Mutational analysis of a nanobody designed against DegU

The target was the transcriptional regulatory protein DegU from Firmicutes bacterium ADurb.BinA052.

Target sequence: MSRTRVIIADDRREVRSGLRAVLEEEQARFVIIEAADLRQLMSQLQHLCVDLVLLDWELGPISGRDILAMLKGVCPSTRVVALSARPEARSSALASGATAFVLKADCVEAVLTAVRSAMGSRGDDQWKEGMR

Starting nanobody, numbered sequentially along the chain: QVQLVESGGGLVQPGRSLRLSCAASGYTIANSALAWYRQAPGKQRELVASILPDGRTYYADSVKGRFTISRDNGKNTVYLQMNSLKPEDTAVYYCNVDYGEYWGQGTQVTVSS

This is the structural model for those sequences.
């Protein structure tokens, strides 16, 4: 069984470090890759499609809607959890095809709940990738 | 001093075709992500098509099957072939290099009977 590959895409190092720490509470279930900007994100996806992207909805320099559209064009099976400091971004992110939305101010459990929901599992080794 | 110069816009009747070109100077696009955006009056700029360094492409649903993005690295140029044009395609079209790093000044496309 392979571990879930996740890219954390956010331009702020402290945000990426916090999200990494949250995912690392799930023991060794994740292979975590960081992207500090859109170029790094898209370069990684051209190399290998991952299972999940934690996407800063304001990553820039183009809109989160357009980032998500390009991402799904390159990697159609990759799931996206959108993160934003702005609650009003939720409807736009979900309408654009994000699997889930999390406010950056939300607690650790909100992030983990969104990640588990995006993967369509009850958490443990029931990840959809390679399990069917 | 990167410069992106769009050309090929104009006024055309519905159902006709146009080919947009964007020539880059001061920057080599061979390993760049390239895109076309458009902005209609009163609307936000939207992504129309993109082509990645590895050749993978994306198209907005409104243009799939009608528009084709391509690149000619030897001419340092990106193209947008626009077939079966509709009035809804009326907009200023912008060339974009590397995810918003560089933008052209735009070329007007008007589709009107």
């Amino acid at each position: 069984m392979s571990r879930t590959r996740v890219i954390i895409a956010d331009d702020r190092r402290e945000v990426r470090s916090g999200l990494r720490a949250v995912l690392e509470e799930e023991q060794a279930r994740f292979v975590i890759i960081e992207a500090a900007d859109l170029r790094q994100l898209m370069s990684q996806l051209q190399h290998l499609c991952v299972d999940l992207v934690l996407l800063d909805w304001e990553l820039g320099p183009i809109s989160g809607r357009d980032i998500l559209a390009m991402l799904k064009g390159v990697c159609p099976s990759t799931r996206v959890v959108a993160l934003s400091a702005r609650p009003e971004a939720r409807s736009s992110a979900l309408a654009s095809g994000a699997t889930a939305f999390v406010l950056k101010a939300d607690c650790v459990e909100a992030v983990l709940t969104a990640v588990r929901s995006a993967m369509g599992s009850r958490g443990d080794d029931q990840w959809k990738e390679g399990m069917r | 001093q990167v410069q992106l110069v769009e050309s090929g816009g104009g006024l055309v009747q519905p159902g006709r075709s146009l080919r947009l070109s964007c020539a880059a100077s001061g920057y080599t696009i061979a390993n760049s992500a390239l895109a076309w955006y458009r902005q209609a009056p009163g609307k936000q700029r939207e992504l129309v098509a993109s082509i990645l360094p590895d050749g993978r492409t994306y198209y907005a649903d409104s243009v799939k099957g009608r528009f084709t993005i391509s690149r000619d690295n030897g001419k340092n140029t990106v193209y947008l072939q626009m077939n079966s044009l509709k009035p809804e395609d009326t907009a200023v079209y912008y060339c974009n290099v590397d995810y918003g790093e560089y933008w052209g000044q735009g070329t007007q496309v008007t589709v009107s009977s």

Every structure and binding effect described here is a computational prediction, not a measurement.

Round 1 examined P53F in the binder's CDR2, where the proline only grazed target Q46. Predicted binding was greatly diminished relative to the starting design, which remained the incumbent. The variant could not be placed reliably on the target. The bulky ring may have fitted poorly, or the loop may have depended on the proline's rigidity in this setting.

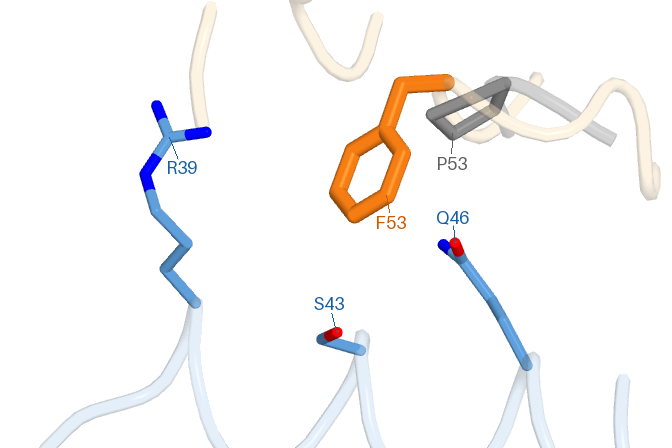
P53F near target R39, S43 and Q46, with the old side chain in gray, the new one in orange and target residues in blue. Each close-up shows one of several predicted models, with close polar atoms joined by dashes; the discussion ignores those that don't recur across predictions.

Round 2 combined L52T and D54T, replacing CDR2 residues that both rested against target Q46. The pair was expected to weaken the complex severely and was discarded. No dependable binding arrangement emerged, and the loss could not be assigned to either threonine.

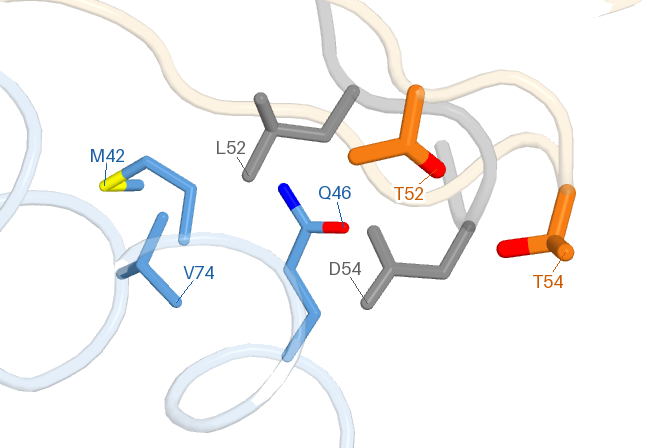
L52T and D54T with target M42, Q46 and V74.

Round 3 introduced Y99V in CDR3, where the tyrosine lay against target L38, R39, M42 and M70. The computed outcome was a strongly destabilized complex, and the incumbent stood. The variant's position on the target was uncertain. Valine is hydrophobic but probably too short to span this largely nonpolar helical patch.

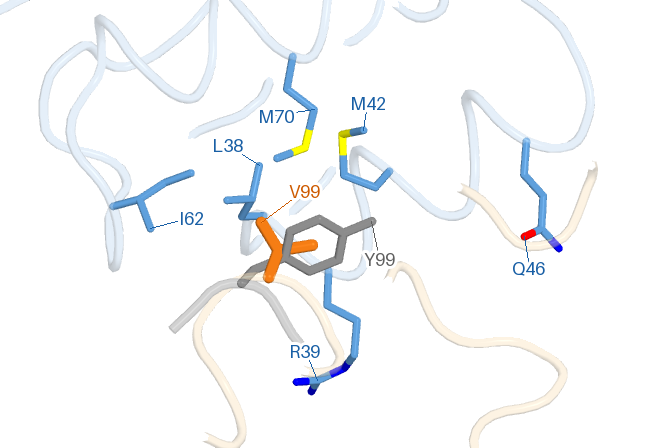
Y99V with target L38, R39, M42, Q46, I62 and M70.

Round 4 tested R56L in CDR2. The arginine contacted target Q46 and V74 and hydrogen-bonded to the backbone of both. The variant was likely a poorer binder than the incumbent and was dropped. L56 still touched V74, and binder D54 gained a hydrogen bond to Q46. Leucine's side chain cannot donate to backbone carbonyls, however, which probably explained the deficit.

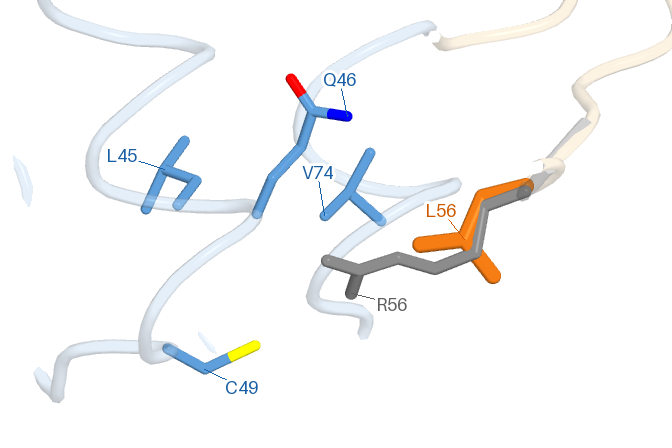
R56L with target L45, Q46, C49 and V74.

Round 5 paired Y58W in CDR2 with G100Q in CDR3. The tyrosine sat against target A69, while the glycine only brushed target P61. Predicted binding fell sharply, and neither mutation was kept. The modelled arrangement was unreliable. Both side chains had grown, so crowding was plausible at either site.

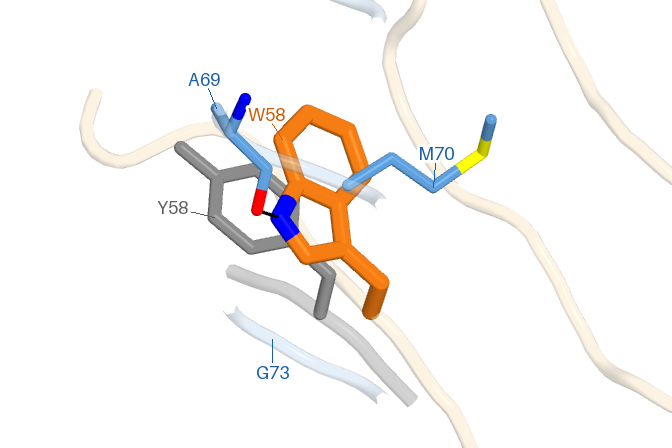
Y58W with target A69, M70 and G73.

Round 6 made R56Y, replacing the arginine that bonded to the target backbone at Q46 and V74. This was expected to weaken the complex greatly, so R56 stayed. No well-defined complex was obtained. Tyrosine's rigid ring and single hydroxyl probably could not reproduce the bonds of a flexible, guanidinium-tipped side chain.

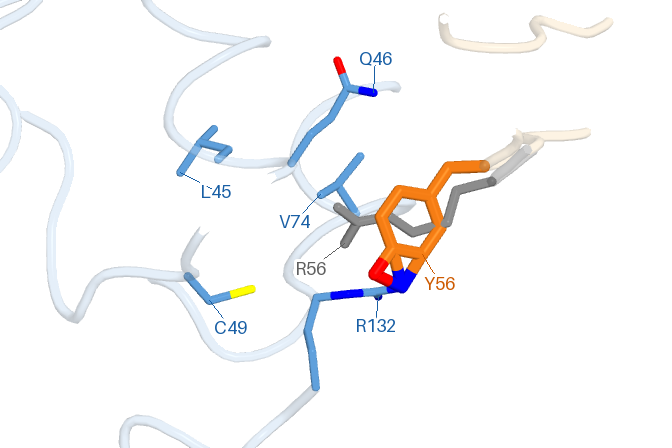
R56Y with target L45, Q46, C49, V74 and R132.

Round 7 introduced L52G, removing the side chain that leaned on target Q46. The predicted result was severe destabilization, and the incumbent was retained. The variant had no clear placement on the target. Glycine may have left a gap at the interface and made CDR2 more flexible.

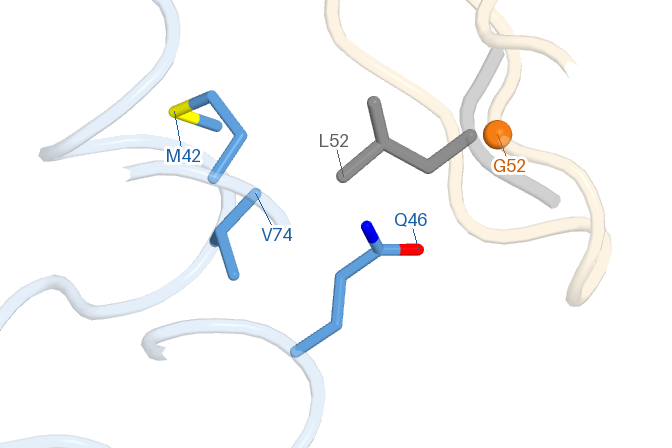
L52G laid onto the incumbent's pose, with target M42, Q46 and V74.

Round 8 tested Y99S at the tyrosine covering target L38, R39, M42 and M70. The variant was likely a far poorer binder than the incumbent and was set aside. Its binding mode was unresolved. Serine retains a hydroxyl, but the missing ring was probably what this surface required.

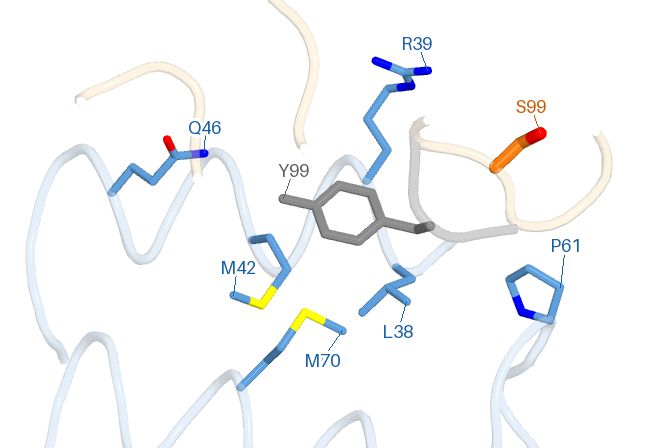
Y99S laid onto the incumbent's pose, with target L38, R39, M42, Q46, P61 and M70.

Round 9 examined Y99E, exchanging the same tyrosine, with its contacts around target R39, for an acid. Computed binding was much diminished, and Y99 was kept. No trustworthy complex resulted. Glutamate could in principle pair with R39, but presumably suited the neighboring leucine and methionines poorly.

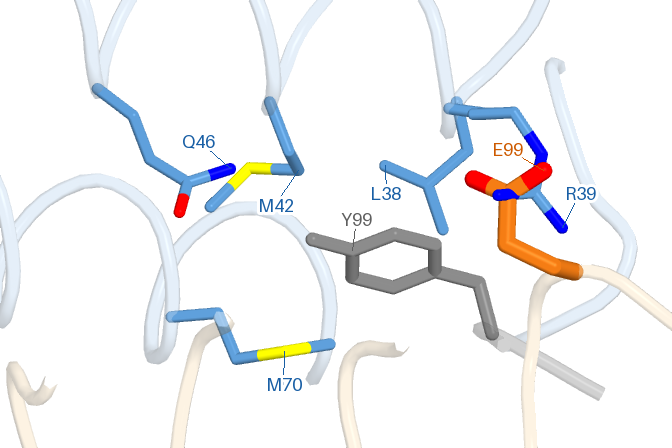
Y99E laid onto the incumbent's pose, with target L38, R39, M42, Q46 and M70.

Round 10 combined R56P and G100K, altering the arginine bonded to target Q46 and V74 and the glycine at the edge of target P61. The pair was expected to weaken the complex substantially and was rejected. The variant could not be positioned with confidence. Loss of the arginine's hydrogen bonds may have sufficed, although the lysine's effect was not separated.

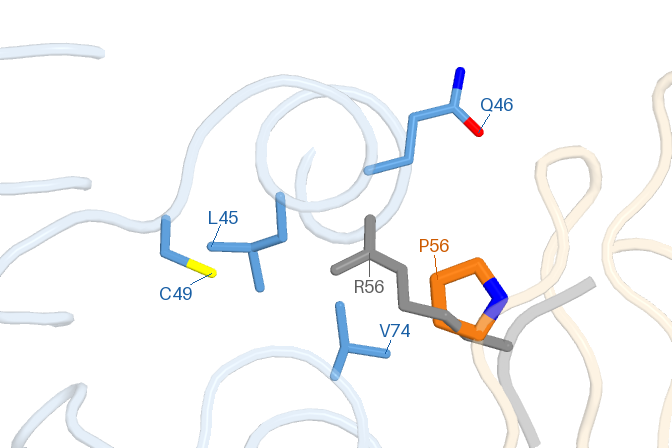
R56P with target L45, Q46, C49 and V74.

Round 11 introduced L52V, shortening the leucine that rested against target Q46. The predicted outcome was a more stable complex, and this variant became the incumbent. V52 touched both Q46 and V74, and the binder's framework Y37 gained contact with target D66. A compact, branched hydrophobic side chain may have let the two surfaces seat more closely.

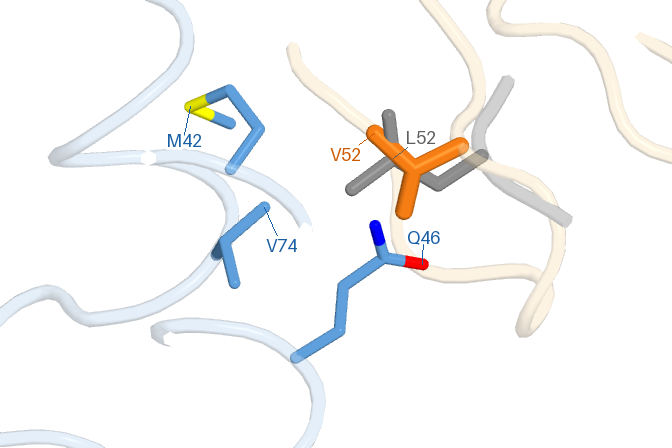
L52V with target M42, Q46 and V74.

Round 12 paired V52H with R56G. The valine contacted target Q46 and V74, and the arginine bonded to their backbone. The variant was likely a much poorer binder than the incumbent and was not carried forward. Its placement was indeterminate. A larger polar ring at 52 and the missing side chain at 56 were both plausible causes.

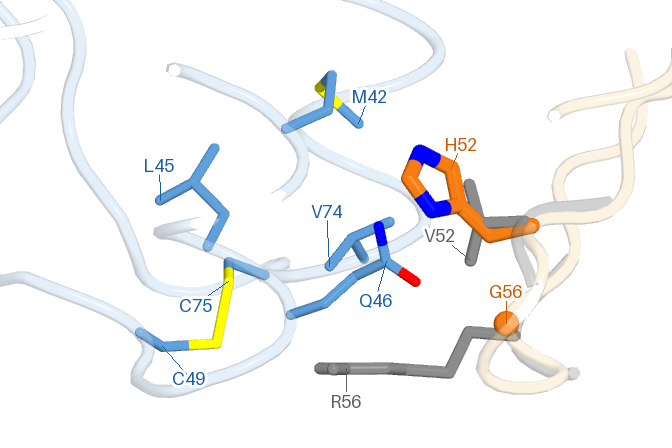
V52H and R56G laid onto the incumbent's pose, with target M42, L45, Q46, C49, V74 and C75.

Round 13 examined S32D in CDR1, where the serine had no persistent target contact. Predicted binding was essentially unaffected, and the incumbent was unchanged. D32 formed a salt bridge with target R39. That arginine was already paired with binder D98, so a further acidic partner may have added little.

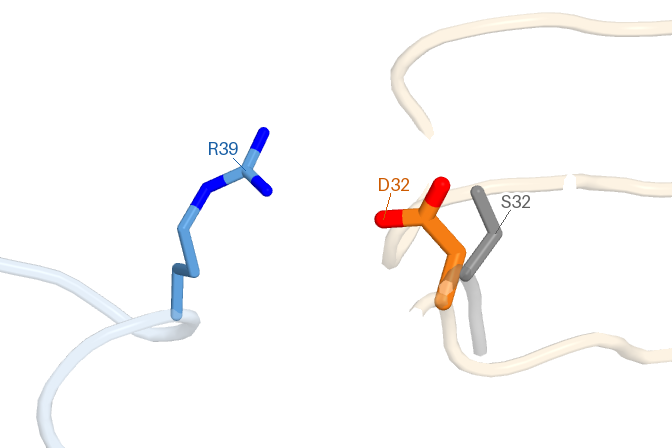
S32D with target R39.

Round 14 tested Y58I, replacing the tyrosine that lay against target A69. The mutation was expected to strengthen the complex and was adopted. I58 contacted target M70 and G73 instead. In the binder's framework, Y37 and W103 gained contact with target I62, and L47 formed a backbone hydrogen bond with target D66, while binder S50 lost contact with M70. The smaller aliphatic side chain probably fitted closer to the helix, where G73 has no side chain to obstruct it.

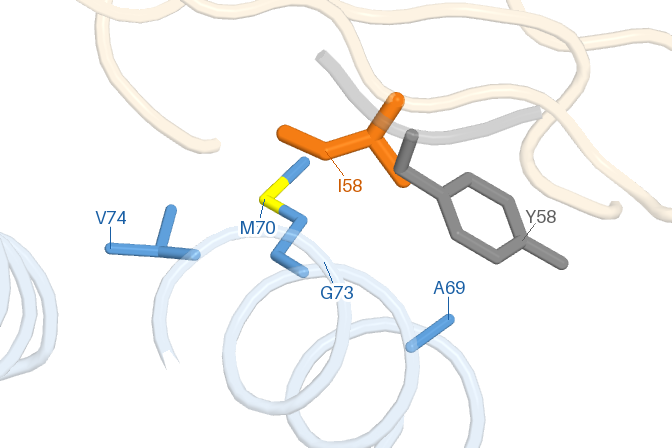
Y58I with target A69, M70, G73 and V74.

Round 15 combined S32D and P53E. The serine had no lasting target contact, and the proline only skimmed target Q46. The computed outcome was a stabilized complex, and both mutations entered the incumbent. E53 hydrogen-bonded to Q46 through its backbone and side chain, whereas D32 made no stable contact. Unlike proline, glutamate offers a backbone NH and a carboxylate to the glutamine's amide. These bonds and the neutral result for S32D in round 13 pointed to P53E, although it was never tested alone.

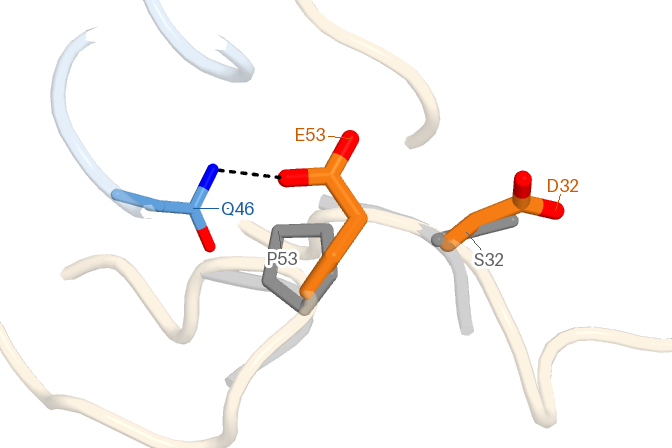
P53E and S32D with target Q46.

Round 16 paired V52F with the reversion E53P. The valine touched target Q46 and V74, and the glutamate hydrogen-bonded to Q46. The variant was likely a poorer binder than the incumbent and was discarded. F52 additionally reached target M42 and M70, but P53 made only marginal contact with Q46. Binder D54 and L47 lost their backbone hydrogen bonds to target Q46 and D66, respectively, and binder Y37 lost contact with target I62. The wider nonpolar contact apparently did not offset these losses, which could have stemmed from either mutation.

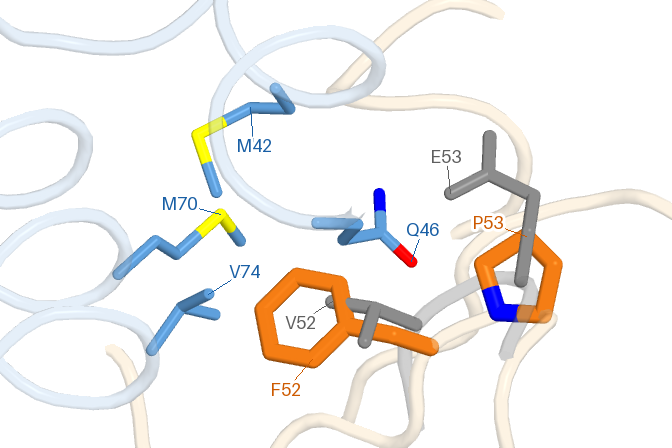
V52F and E53P with target M42, Q46, M70 and V74.

Round 17 examined R56Y together with D98G. The arginine bonded to the target backbone at Q46 and V74, and the CDR3 aspartate formed a salt bridge with target R39. Predicted binding was diminished, and the incumbent held. Y56 lay against V74 without those bonds, and G98 scarcely reached R39. Binder D32 and E53 took up salt bridges with R39, and binder Y99 gained a hydrogen bond to Q46, but these apparently did not compensate. The result agreed with earlier losses at 56 and left the cost of D98G unresolved.

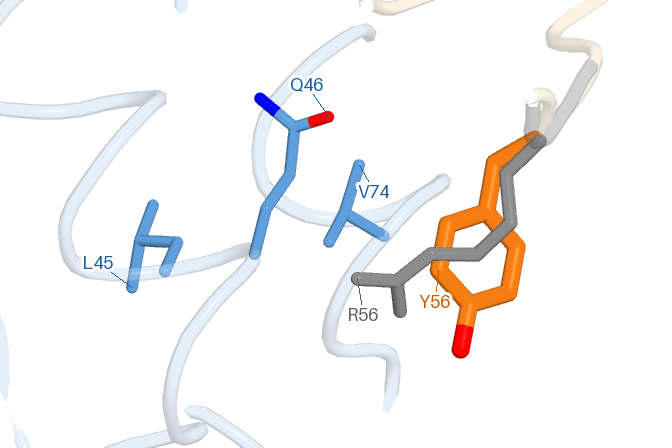
R56Y with target L45, Q46 and V74.

Round 18 introduced Y99D at the tyrosine spanning target L38, R39, M42 and M70. It was expected to weaken the complex severely and was rejected. No reliable binding arrangement was found. As with valine, serine and glutamate, loss of the broad aromatic surface was the likely cause.

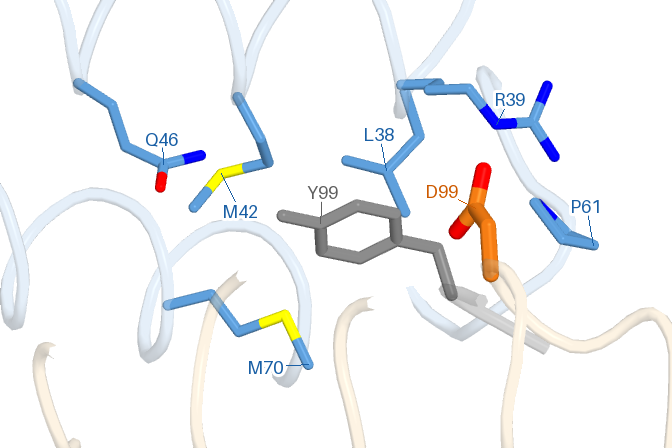
Y99D laid onto the incumbent's pose, with target L38, R39, M42, Q46, P61 and M70.

The best design overall was the incumbent from round 15, carrying S32D, L52V, P53E and Y58I. It was predicted to bind far better than the starting nanobody, and its interface was modelled with confidence.

Final sequence: QVQLVESGGGLVQPGRSLRLSCAASGYTIANDALAWYRQAPGKQRELVASIVEDGRTIYADSVKGRFTISRDNGKNTVYLQMNSLKPEDTAVYYCNVDYGEYWGQGTQVTVSS

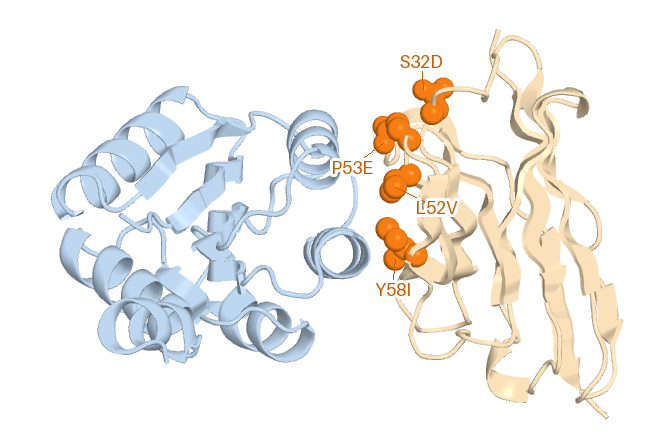
The final complex, with the target in pale blue, the binder in pale orange and the side chains at S32D, L52V, P53E and Y58I as orange spheres.

On this mostly helical face of DegU, the predictions favored tyrosine at binder position 99, covering target L38, R39, M42 and M70, and arginine at 56, bonding to the target backbone at Q46 and V74. They also favored compact, branched hydrophobic residues: valine at 52 against target Q46 and V74, and isoleucine at 58 against target M70 and G73. Target Q46 was best served by hydrogen bonds from binder E53 and the backbone of binder D54. Binder D98 paired with target R39, where an additional acid at 32 gave no clear gain alone. The binder's framework residues Y37, R45 and L47, which were never varied, extended the interface over target I62, R65, D66 and M70.

The predictions disfavored small or acidic residues at 99, every tested replacement of R56, glycine at 52 and phenylalanine at 53. Rings at 52, threonines at 52 and 54, tryptophan at 58, glycine at 98 and larger residues at 100 appeared only in unfavorable pairs, so the evidence against each was weaker.